Biochemist: The target is a bacterial cyclase, with this sequence: MITLRIEHKVSDYDGWKKAFDNDPINRKKSGVKRYRIYRPTDDENYVIIELDFDNIEQAHSTQIALHKLFGMIEGKLVFGGKTKILTMIEITES

The starting antibody Fv, numbered sequentially along each chain, is: VH: EVQLVQSGAEVKKPGESLKISCKGSGYNFTSSAMGWVRQMPGKGLEWMGYILPFGDFKRYSEKFKVQVTISADKSISTAYLQWSSLKASDTAMYYCARFWSVLDIELTFDVWGQGTLVTVSS VL: DIVMTQTPLSLSVTPGQPASISCRSSQSLLDKDGINYLHWYLQKPGQSPQLLIYEASNRASGVPDRFSGSGSGTDFTLKISRVEAEDVGVYYCMQDIQFSFTFGQGTKVEIK

Predicted complex (target, then binder):
Amino acid sequence: MITLRIEHKVSDYDGWKKAFDNDPINRKKSGVKRYRIYRPTDDENYVIIELDFDNIEQAHSTQIALHKLFGMIEGKLVFGGKTKILTMIEITES
Amino acid sequence: EVQLVQSGAEVKKPGESLKISCKGSGYNFTSSAMGWVRQMPGKGLEWMGYILPFGDFKRYSEKFKVQVTISADKSISTAYLQWSSLKASDTAMYYCARFWSVLDIELTFDVWGQGTLVTVSS
Amino acid sequence: DIVMTQTPLSLSVTPGQPASISCRSSQSLLDKDGINYLHWYLQKPGQSPQLLIYEASNRASGVPDRFSGSGSGTDFTLKISRVEAEDVGVYYCMQDIQFSFTFGQGTKVEIK
């Protein structure tokens, strides 16, 4: 399982969530199997999104598209977008 | 087939408002950028701005930033270019063109509308 | 803003002869991945612009192979190996590297 982690600031979470829900990347066609959205407990104007993929090529293609998108929308609703492609090493209950 | 169809020619007087349209079909309108380009009579091409409809994200050329408003209605796949008060110097041909899509990031002004001629004279 | 300068601004060509148009940018259009964000358009008389060459050297679909693009960084060239009557019009270079787009002034190509 491959995860693309995305982080950025938002000026308005509800506005951002509406844009996210419009699904501009077409998550199904891009190969996203599921996703998670987090907000830091100490920063309500920051989001972390994790998109899960079966293969790294789909994650990489999505990453490229998102960085171009961030450049096109930077400075209005979304700021300082950054990403990393991750492989899950361990998941364990304690 | 990807097509951009613009509204018809306009003859206006200085001080009047105007909204012209560009309807896209054959592609994902919501996820694709739509740009507007001005061509004054006998002159070259000038980029005015673009919109990404999925989140109403807009960017304007500094020259046009306060002169026009760009908008879109996703429900009818239509982008708009709008003036609140026209000037004679706004007389020009106006083109819409799509260039980028989140689904195909290598597109660059590849499909253009037929143009809308706007004539502003007293 | 990135300034795009075309030379010549006008070109009169005998049918069947080559033509060459230069485009210079005030800043490099080459990105870190080796892609030049420089494109060429033709606007035939009475028509909308049409894409000829994208990313400096790639012909758009349906464009004849007598059109070729070359160059990198700040200096780019469009060549027409044998000009035909249907090639008349105004040629524009355009940059899109910074999400703020600039066209060259245009080069009018006509048959003499």
């Amino acid at each position: 399982m491959i995860t693309l982690r995305i982080e950025h600031k938002v000026s308005d979470y509800d506005g951002w969530k509406k844009a996210f829900d419009n699904d501009p990347i077409n998550r199904k066609k891009s190969g996203v199997k599921r996703y998670r959205i987090y907000r830091p407990t100490d920063d309500e104007n920051y989001v972390i999104i994790e998109l899960d993929f079966d293969n790294i090529e789909q994650a990489h293609s999505t990453q490229i598209a998102l960085h171009k998108l961030f450049g096109m929308i930077e400075g209005k609703l979304v700021f300082g977008g950054k990403t990393k492609i991750l492989t899950m090493i361990e998941i364990t209950e304690s | 087939e990807v097509q951009l169809v613009q509204s018809g020619a306009e003859v206006k007087k200085p001080g009047e408002s105007l909204k012209i349209s560009c309807k896209g079909s054959g592609y994902n309108f919501t996820s694709s950028a739509m740009g507007w380009v001005r061509q004054m009579p006998g002159k070259g091409l000038e980029w005015m701005g673009y919109i990404l409809p999925f989140g109403d994200f807009k960017r304007y050329s500094e020259k046009f930033k306060v002169q026009v408003t760009i908008s879109a209605d996703k429900s009818i796949s239509t982008a708009y270019l709008q003036w609140s008060s026209l000037k004679a110097s706004d007389t020009a041909m106006y083109y819409c063109a799509r260039f980028w899509s989140v689904l195909d990031i290598e597109l660059t002004f590849d499909v253009w509308g037929q143009g809308t001629l706007v004539t502003v004279s007293s | 803003d990135i300034v795009m300068t075309q030379t010549p601004l006008s070109l009169s060509v005998t049918p069947g002869q080559p033509a060459s148009i230069s485009c210079r940018s005030s800043q490099s259009l080459l990105d870190k991945d080796g892609i030049n964000y420089l494109h060429w358009y033709l606007q035939k008389p009475g028509q909308s612009p049409q894409l000829l060459i994208y990313e400096a050297s790639n012909r758009a679909s349906g464009v004849p192979d007598r059109f070729s693009g070359s160059g990198s960084g700040t200096d780019f060239t469009l060549k027409i190996s044998r000009v035909e009557a249907e090639d008349v019009g105004v040629y524009y270079c355009m940059q899109d590297i910074q999400f703020s787009f600039t066209f060259g002034q245009g080069t009018k190509v006509e048959i003499k």

Structural biologist: Every structure and outcome we discuss comes from computational prediction and assessment of the interface, not from measurement.

Biochemist: What does L:Phe99Leu do, in the light chain's CDR-L3?

Structural biologist: The phenylalanine rests against the target's Lys68, Gly71 and Met72; I give target residues no chain prefix. This candidate ranks lower than the start, which remains the running best. Its pose is too uncertain to read contacts from, but leucine may cover that stretch of helix less well than a ring.

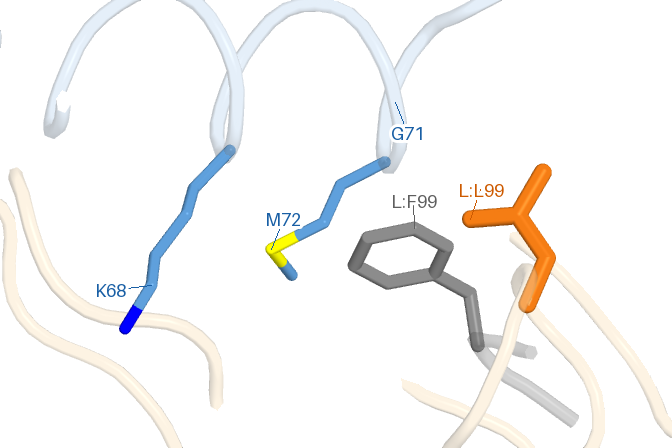
L:Phe99Leu beside Lys68, Gly71 and Met72, with the old side chain gray, the new one orange and target residues blue. These views use one predicted model apiece and draw its polar contacts as dashes; the text counts only contacts that most of the models share.

Biochemist: What about H:Lys58Thr + H:Val102Ala in the heavy chain?

Structural biologist: The CDR-H2 lysine has no consistent contact, while the CDR-H3 valine touches Pro24 and Ile25 in a target loop. The pair is expected to help and becomes the running best. Alanine keeps Ile25, threonine grazes Lys76, H:Ser31 gains a hydrogen bond to the Asp23 backbone, and H:Leu103 reaches Lys29. A smaller side chain may let the loops settle together, though neither mutation is tested alone.

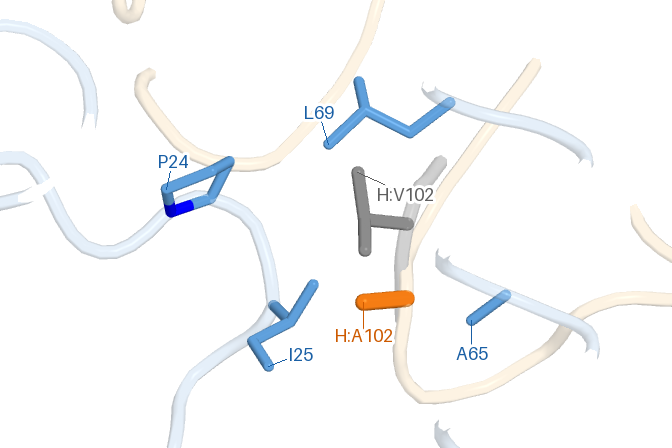
H:Val102Ala with target Pro24, Ile25, Ala65 and Leu69.

Biochemist: And H:Trp100Thr, in CDR-H3?

Structural biologist: The tryptophan lies across Lys68, Leu69 and Met72. Replacing it is expected to hurt badly. Threonine finds no stable partner, H:Leu103 loses Lys29, and H:Ile105 loses Ile64 and Ala65. The large ring probably both covers the helix and supports its own loop.

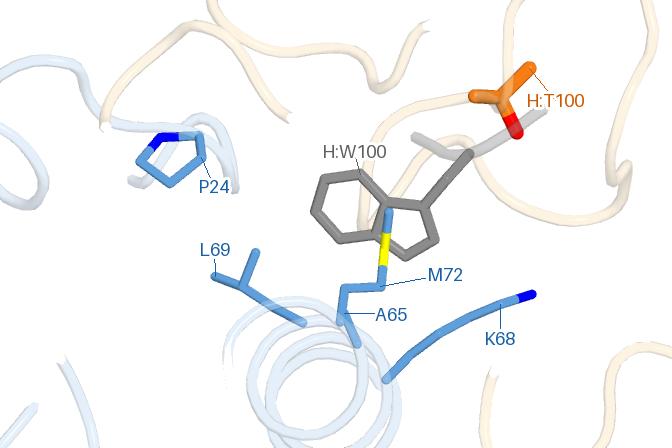
H:Trp100Thr with target Lys68, Leu69 and Met72.

Biochemist: How does H:Tyr50Met + H:Arg59Leu fare?

Structural biologist: Both are in CDR-H2. Tyrosine touches Met72 and hydrogen-bonds to its backbone, while arginine bonds to the Gly71 backbone. The candidate ranks lower. Methionine makes no lasting contact and leucine only brushes Lys76. Neither side chain can hydrogen-bond, which may outweigh the contacts gained in CDR-H3.

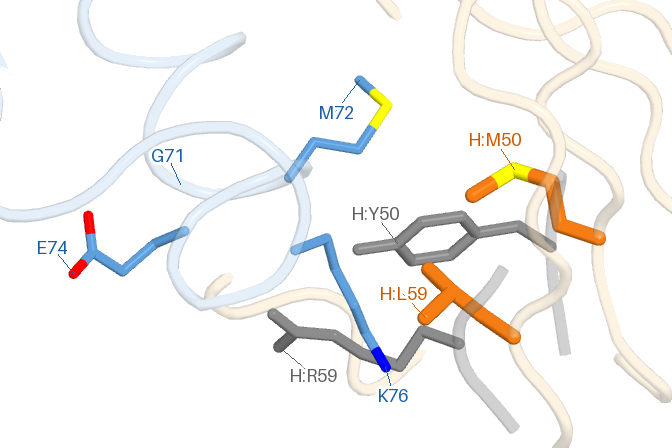
H:Tyr50Met + H:Arg59Leu near target Gly71, Met72 and Lys76.

Biochemist: What happens with H:Thr30Ser + H:Phe57Ile?

Structural biologist: The CDR-H1 threonine meets Asn22, and the CDR-H2 phenylalanine meets Ile73, Lys76 and Leu77. Together the mutations are expected to hurt. Isoleucine keeps the ring's partners, but serine lets go of Asn22 and H:Arg59 loses its bond to Gly71. Either smaller side chain could be loosening the fit.

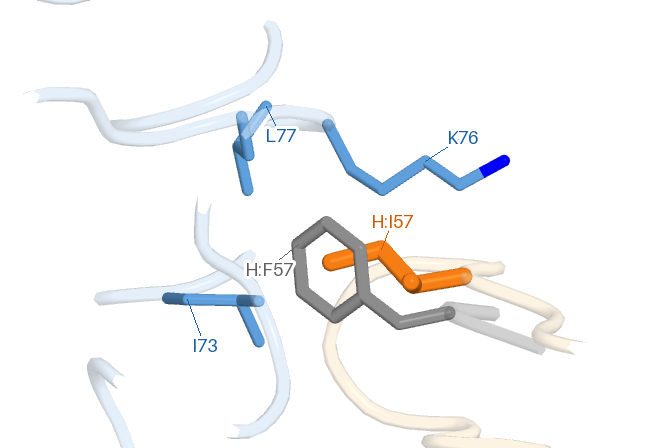
H:Phe57Ile with target Ile73, Lys76 and Leu77.

Biochemist: What about H:Leu103Pro?

Structural biologist: This CDR-H3 leucine leans on Lys29. Proline ranks higher and joins the running best. It touches both Lys29 and Ser30, while H:Ser31 picks up Asn26 and H:Leu107 picks up Lys68 and Met72. Proline restricts the backbone, so it may hold the loop in a shape that suits the target.

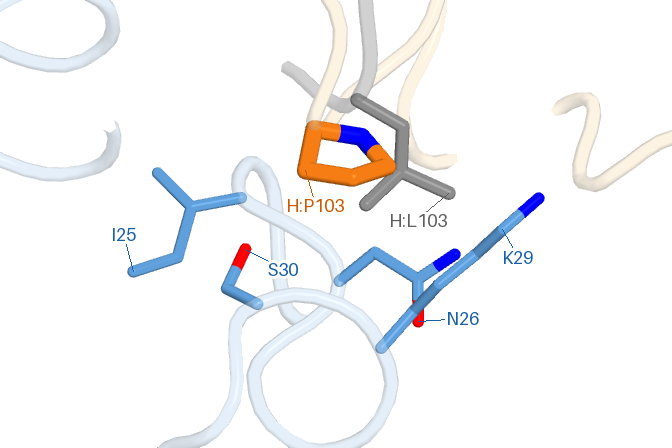
H:Leu103Pro with target Ile25, Asn26, Lys29 and Ser30.

Biochemist: And H:Phe54Gln, in CDR-H2?

Structural biologist: The ring sits among Ala19, Pro24, Leu69 and Ile73, and the residue's backbone hydrogen-bonds to Asn22. This candidate ranks far lower. Glutamine touches only Asn22, and CDR-H1 loses contacts too. A polar amide seems a poor substitute in a hydrophobic patch where the target's loop and helices meet.

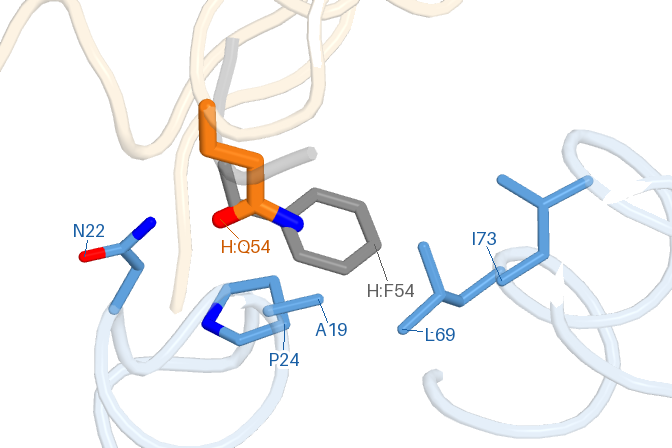
H:Phe54Gln among target Ala19, Asn22, Pro24, Leu69 and Ile73.

Biochemist: What comes of H:Asn28Thr + H:Trp100Thr?

Structural biologist: The CDR-H1 asparagine just grazes Asn26, and the tryptophan now rests on Leu69 and Met72. The pair is expected to hurt greatly. Neither threonine holds a contact. Since H:Trp100Thr is already very costly alone, the missing ring is the likelier cause.

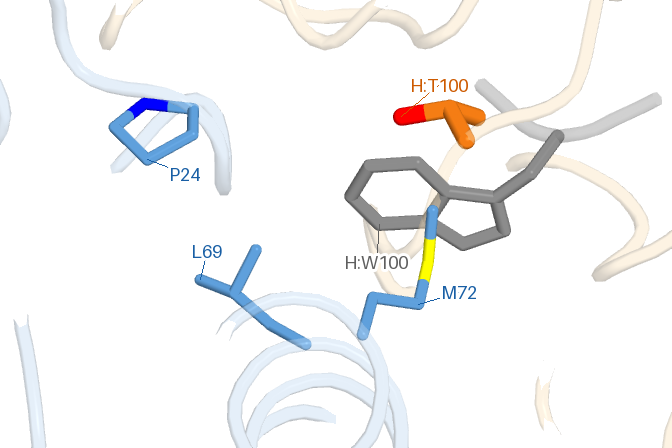
H:Trp100Thr with target Pro24, Leu69 and Met72.

Biochemist: How about H:Leu52Glu?

Structural biologist: That CDR-H2 leucine sits against Met72. Glutamate ranks far lower, and the complex cannot be placed reliably. My inference is that burying a charge beside methionine costs favorable interactions with water and offers little in return.

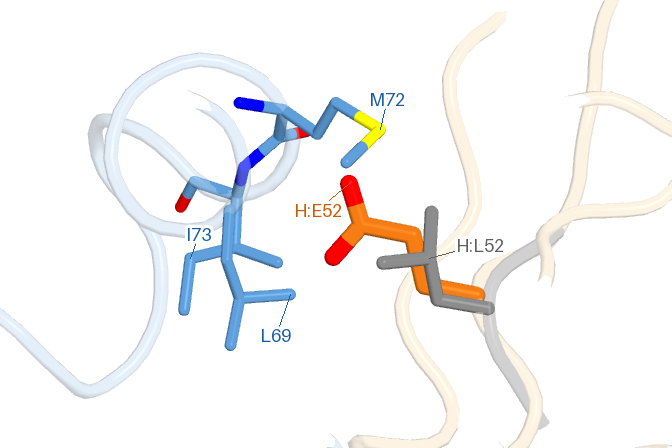
H:Leu52Glu laid onto the earlier design's pose, with target Leu69, Met72 and Ile73.

Biochemist: What does H:Phe54Gln + H:Phe57Met do?

Structural biologist: H:Phe54 covers Ala19, Pro24, Leu69 and Ile73, and H:Phe57 continues across Ile73, Lys76 and Leu77. Changing both is expected to hurt severely. No trustworthy pose emerges. The result fits the cost of H:Phe54Gln alone, so it says little about methionine.

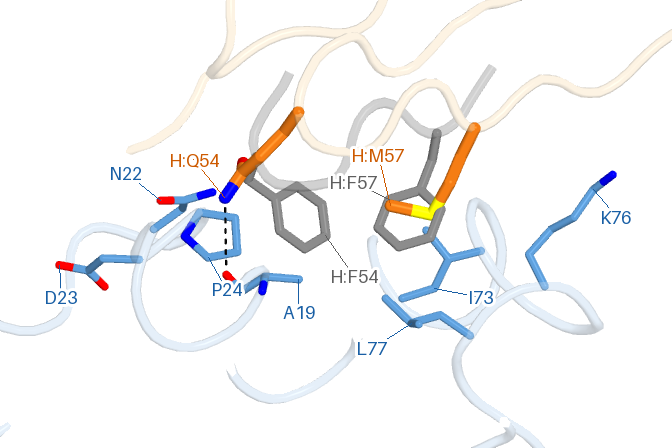
H:Phe54Gln + H:Phe57Met near target Ala19, Pro24, Ile73, Lys76 and Leu77.

Biochemist: And L:Phe99Met?

Structural biologist: The phenylalanine still spans Lys68, Gly71 and Met72. Methionine ranks lower. It keeps Lys68 and Met72 but misses Gly71, and H:Tyr50 loses its hold on Met72. Taken with the leucine candidate, this suggests that the flat ring supplies a shape that hydrophobicity alone doesn't replace.

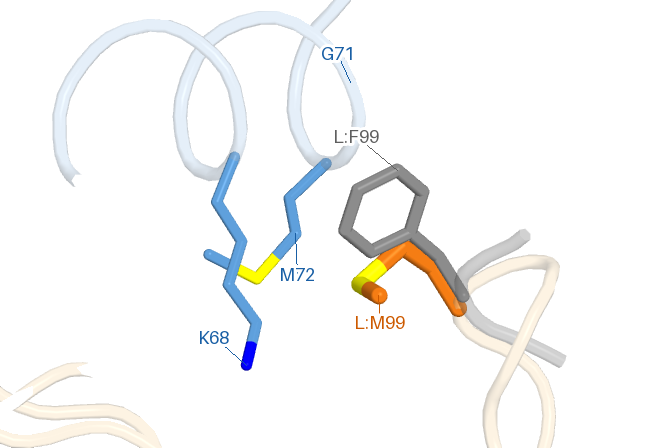
L:Phe99Met with target Lys68, Gly71 and Met72.

Biochemist: What happens with H:Trp100Gly?

Structural biologist: This removes the ring lying on Leu69 and Met72, and it is expected to hurt. Glycine has no consistent contact; H:Ala33 reaches Met72 and H:Phe99 reaches Lys68, while H:Thr30 and H:Ser31 lose contacts. Lost packing is again the likely cause. The penalty is milder than threonine's, perhaps because glycine lets the loop rearrange.

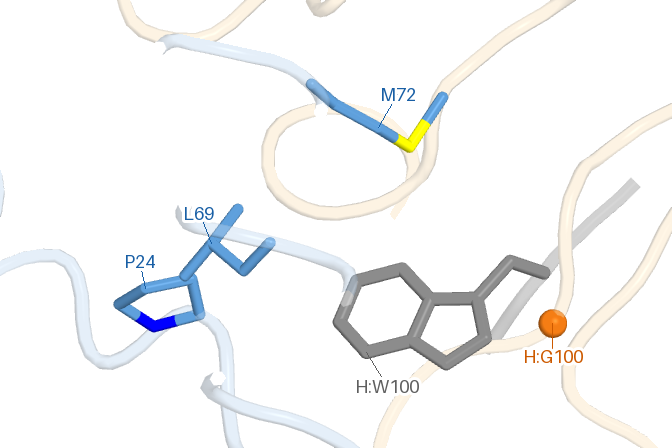
H:Trp100Gly with target Pro24, Leu69 and Met72.

Biochemist: How does H:Ile105Glu + L:Tyr37Trp compare?

Structural biologist: The CDR-H3 isoleucine touches Ile64 and Ala65, with a backbone hydrogen bond to Lys68, which the CDR-L1 tyrosine brushes. The candidate ranks about the same, so the running best stays. Glutamate keeps Ile64 and the backbone bond, loses Ala65 and hydrogen-bonds to Ser61, while tryptophan settles against Lys68. Gains and losses may cancel.

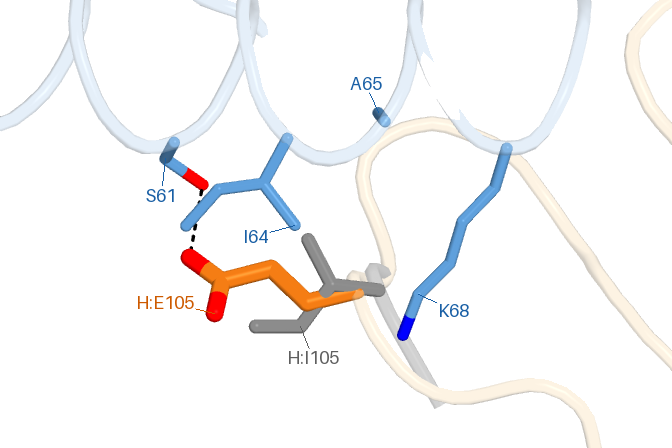
H:Ile105Glu with target Ser61, Ile64, Ala65 and Lys68.

Biochemist: What about H:Leu52Arg?

Structural biologist: The leucine's partner is still Met72. Arginine is expected to hurt a great deal, and it yields no dependable pose. With both charges faring poorly, this position appears to need a nonpolar side chain, though arginine's length could also matter.

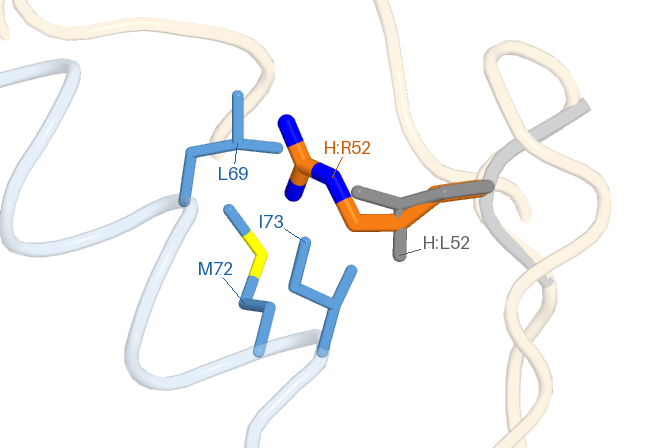
H:Leu52Arg laid onto the earlier design's pose, with target Leu69, Met72 and Ile73.

Biochemist: And L:Asp33Phe, in CDR-L1?

Structural biologist: The aspartate has no regular partner on the target. Phenylalanine ranks higher and is carried forward. It lies against Gln63, Ile64 and His67, probably extending the interface along the helix. Elsewhere, H:Trp100 gains a hydrogen bond to the Pro24 backbone, and H:Ser31 trades its earlier contacts for a bond to the Asn22 backbone.

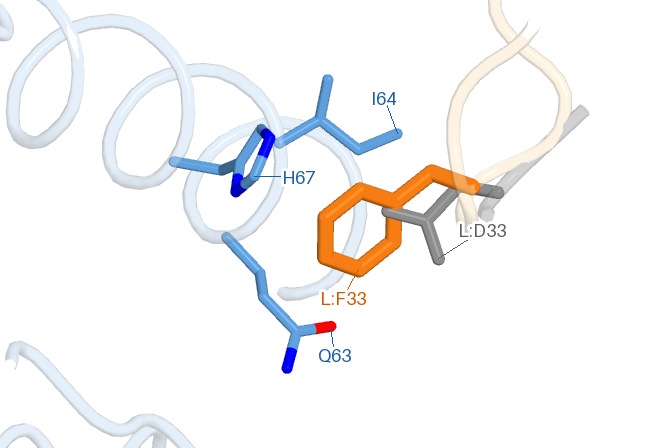
L:Asp33Phe with target Gln63, Ile64 and His67, the old binder laid onto the new pose.

Biochemist: What does H:Leu107Ala do?

Structural biologist: This CDR-H3 leucine touches Lys68 and Met72. Shortening it is expected to hurt. Alanine makes no stable contact, and the salt bridge from H:Glu106 to Lys68 disappears. Leucine may both cover the helix and help position that charge pair.

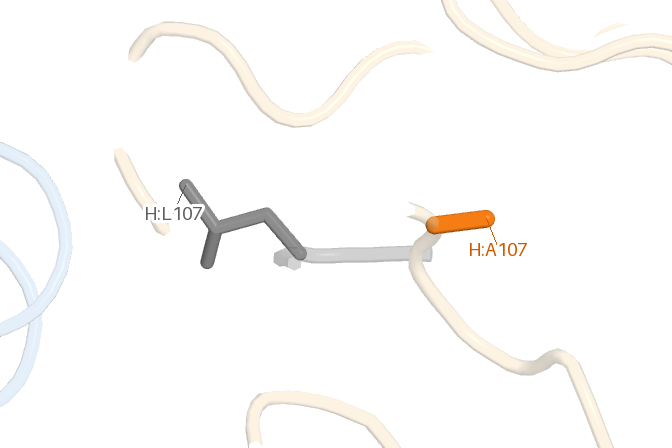
H:Leu107Ala, the old binder laid onto the new pose, with no target residue near enough to draw.

Biochemist: How about H:Pro53Leu + H:Gly55Ala?

Structural biologist: They flank H:Phe54 in CDR-H2. Proline has no persistent contact, and glycine skims Ala19 and Leu77. The pair ranks higher and becomes the running best. Leucine only grazes Asn22, and alanine skims the same residues as glycine. H:Pro103 gains Asn26, but H:Tyr50, H:Phe54 and H:Phe57 all give up some contact. The contacts don't explain this gain, and neither mutation can be credited alone.

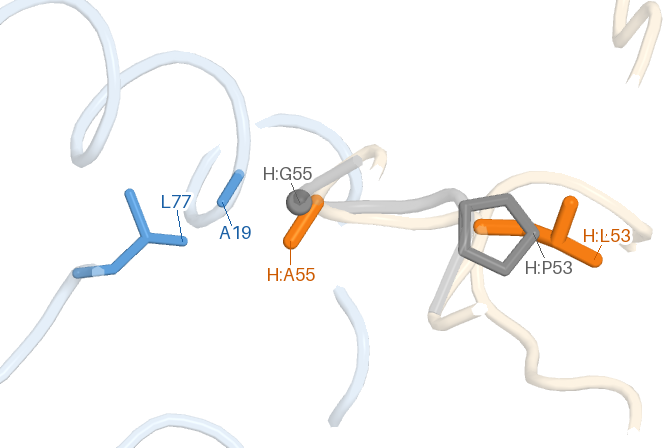
H:Pro53Leu + H:Gly55Ala with target Ala19 and Leu77.

Biochemist: And H:Pro103Leu + L:Phe33Leu?

Structural biologist: Proline touches Asn26 and Lys29, and phenylalanine touches Gln63, Ile64 and His67. This candidate ranks far lower. H:Leu103 makes a backbone hydrogen bond to Lys29, but H:Asp104 loses its salt bridge to that lysine, and L:Leu33 misses Gln63. Both mutations remove residues that rank higher when introduced singly, so both may contribute.

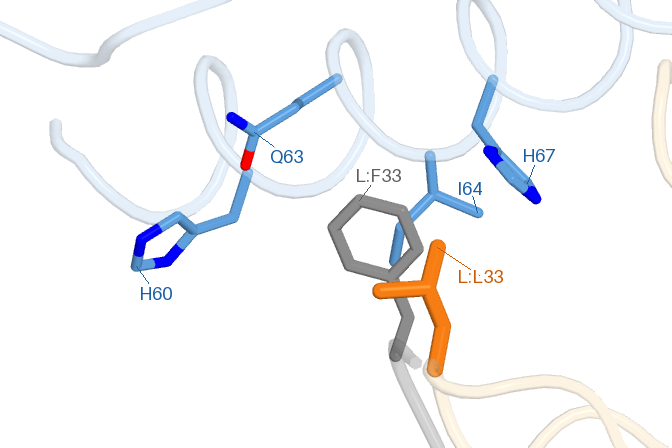
L:Phe33Leu with target His60, Gln63, Ile64 and His67.

Biochemist: Which design comes out best overall?

Structural biologist: The one carrying H:Pro53Leu + H:Gly55Ala + H:Lys58Thr + H:Val102Ala + H:Leu103Pro + L:Asp33Phe. It ranks far higher than the start, and its interface is predicted with confidence.

Its sequence is: VH: EVQLVQSGAEVKKPGESLKISCKGSGYNFTSSAMGWVRQMPGKGLEWMGYILLFADFTRYSEKFKVQVTISADKSISTAYLQWSSLKASDTAMYYCARFWSAPDIELTFDVWGQGTLVTVSS VL: DIVMTQTPLSLSVTPGQPASISCRSSQSLLDKFGINYLHWYLQKPGQSPQLLIYEASNRASGVPDRFSGSGSGTDFTLKISRVEAEDVGVYYCMQDIQFSFTFGQGTKVEIK

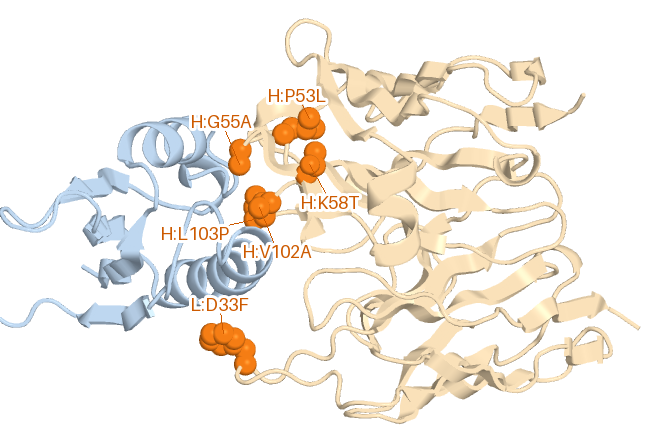
The whole final complex, with the target pale blue, the binder pale orange and side chains that differ from the start as orange spheres.

Biochemist: So what does this target want from a binder?

Structural biologist: The predictions favor aromatic and other nonpolar side chains around the helix bearing Lys68, Leu69 and Met72. That means large rings at H:Trp100 and L:Phe99, leucines at H:52 and H:107, and H:Phe54 bridging Leu69 and the loop at Pro24. Another ring at L:33 extends the coverage to Gln63, Ile64 and His67.

They also favor proline at H:103, probably for loop shape. H:Thr58 with H:Ala102, and H:Leu53 with H:Ala55, are supported only as pairs. Acidic residues sit where the target offers a lysine: in the final model, H:Asp104 pairs with Lys29, and H:Glu106 and L:Glu55 pair with Lys68.

The changes predicted to cost most include a charge at H:52, glutamine at H:54 and threonine at H:100. The predictions also argue against shortening H:Leu107 or replacing the L:Phe99 ring with a flexible chain, and, on paired evidence only, they favor keeping H:Tyr50 with H:Arg59 and H:Thr30 with H:Phe57.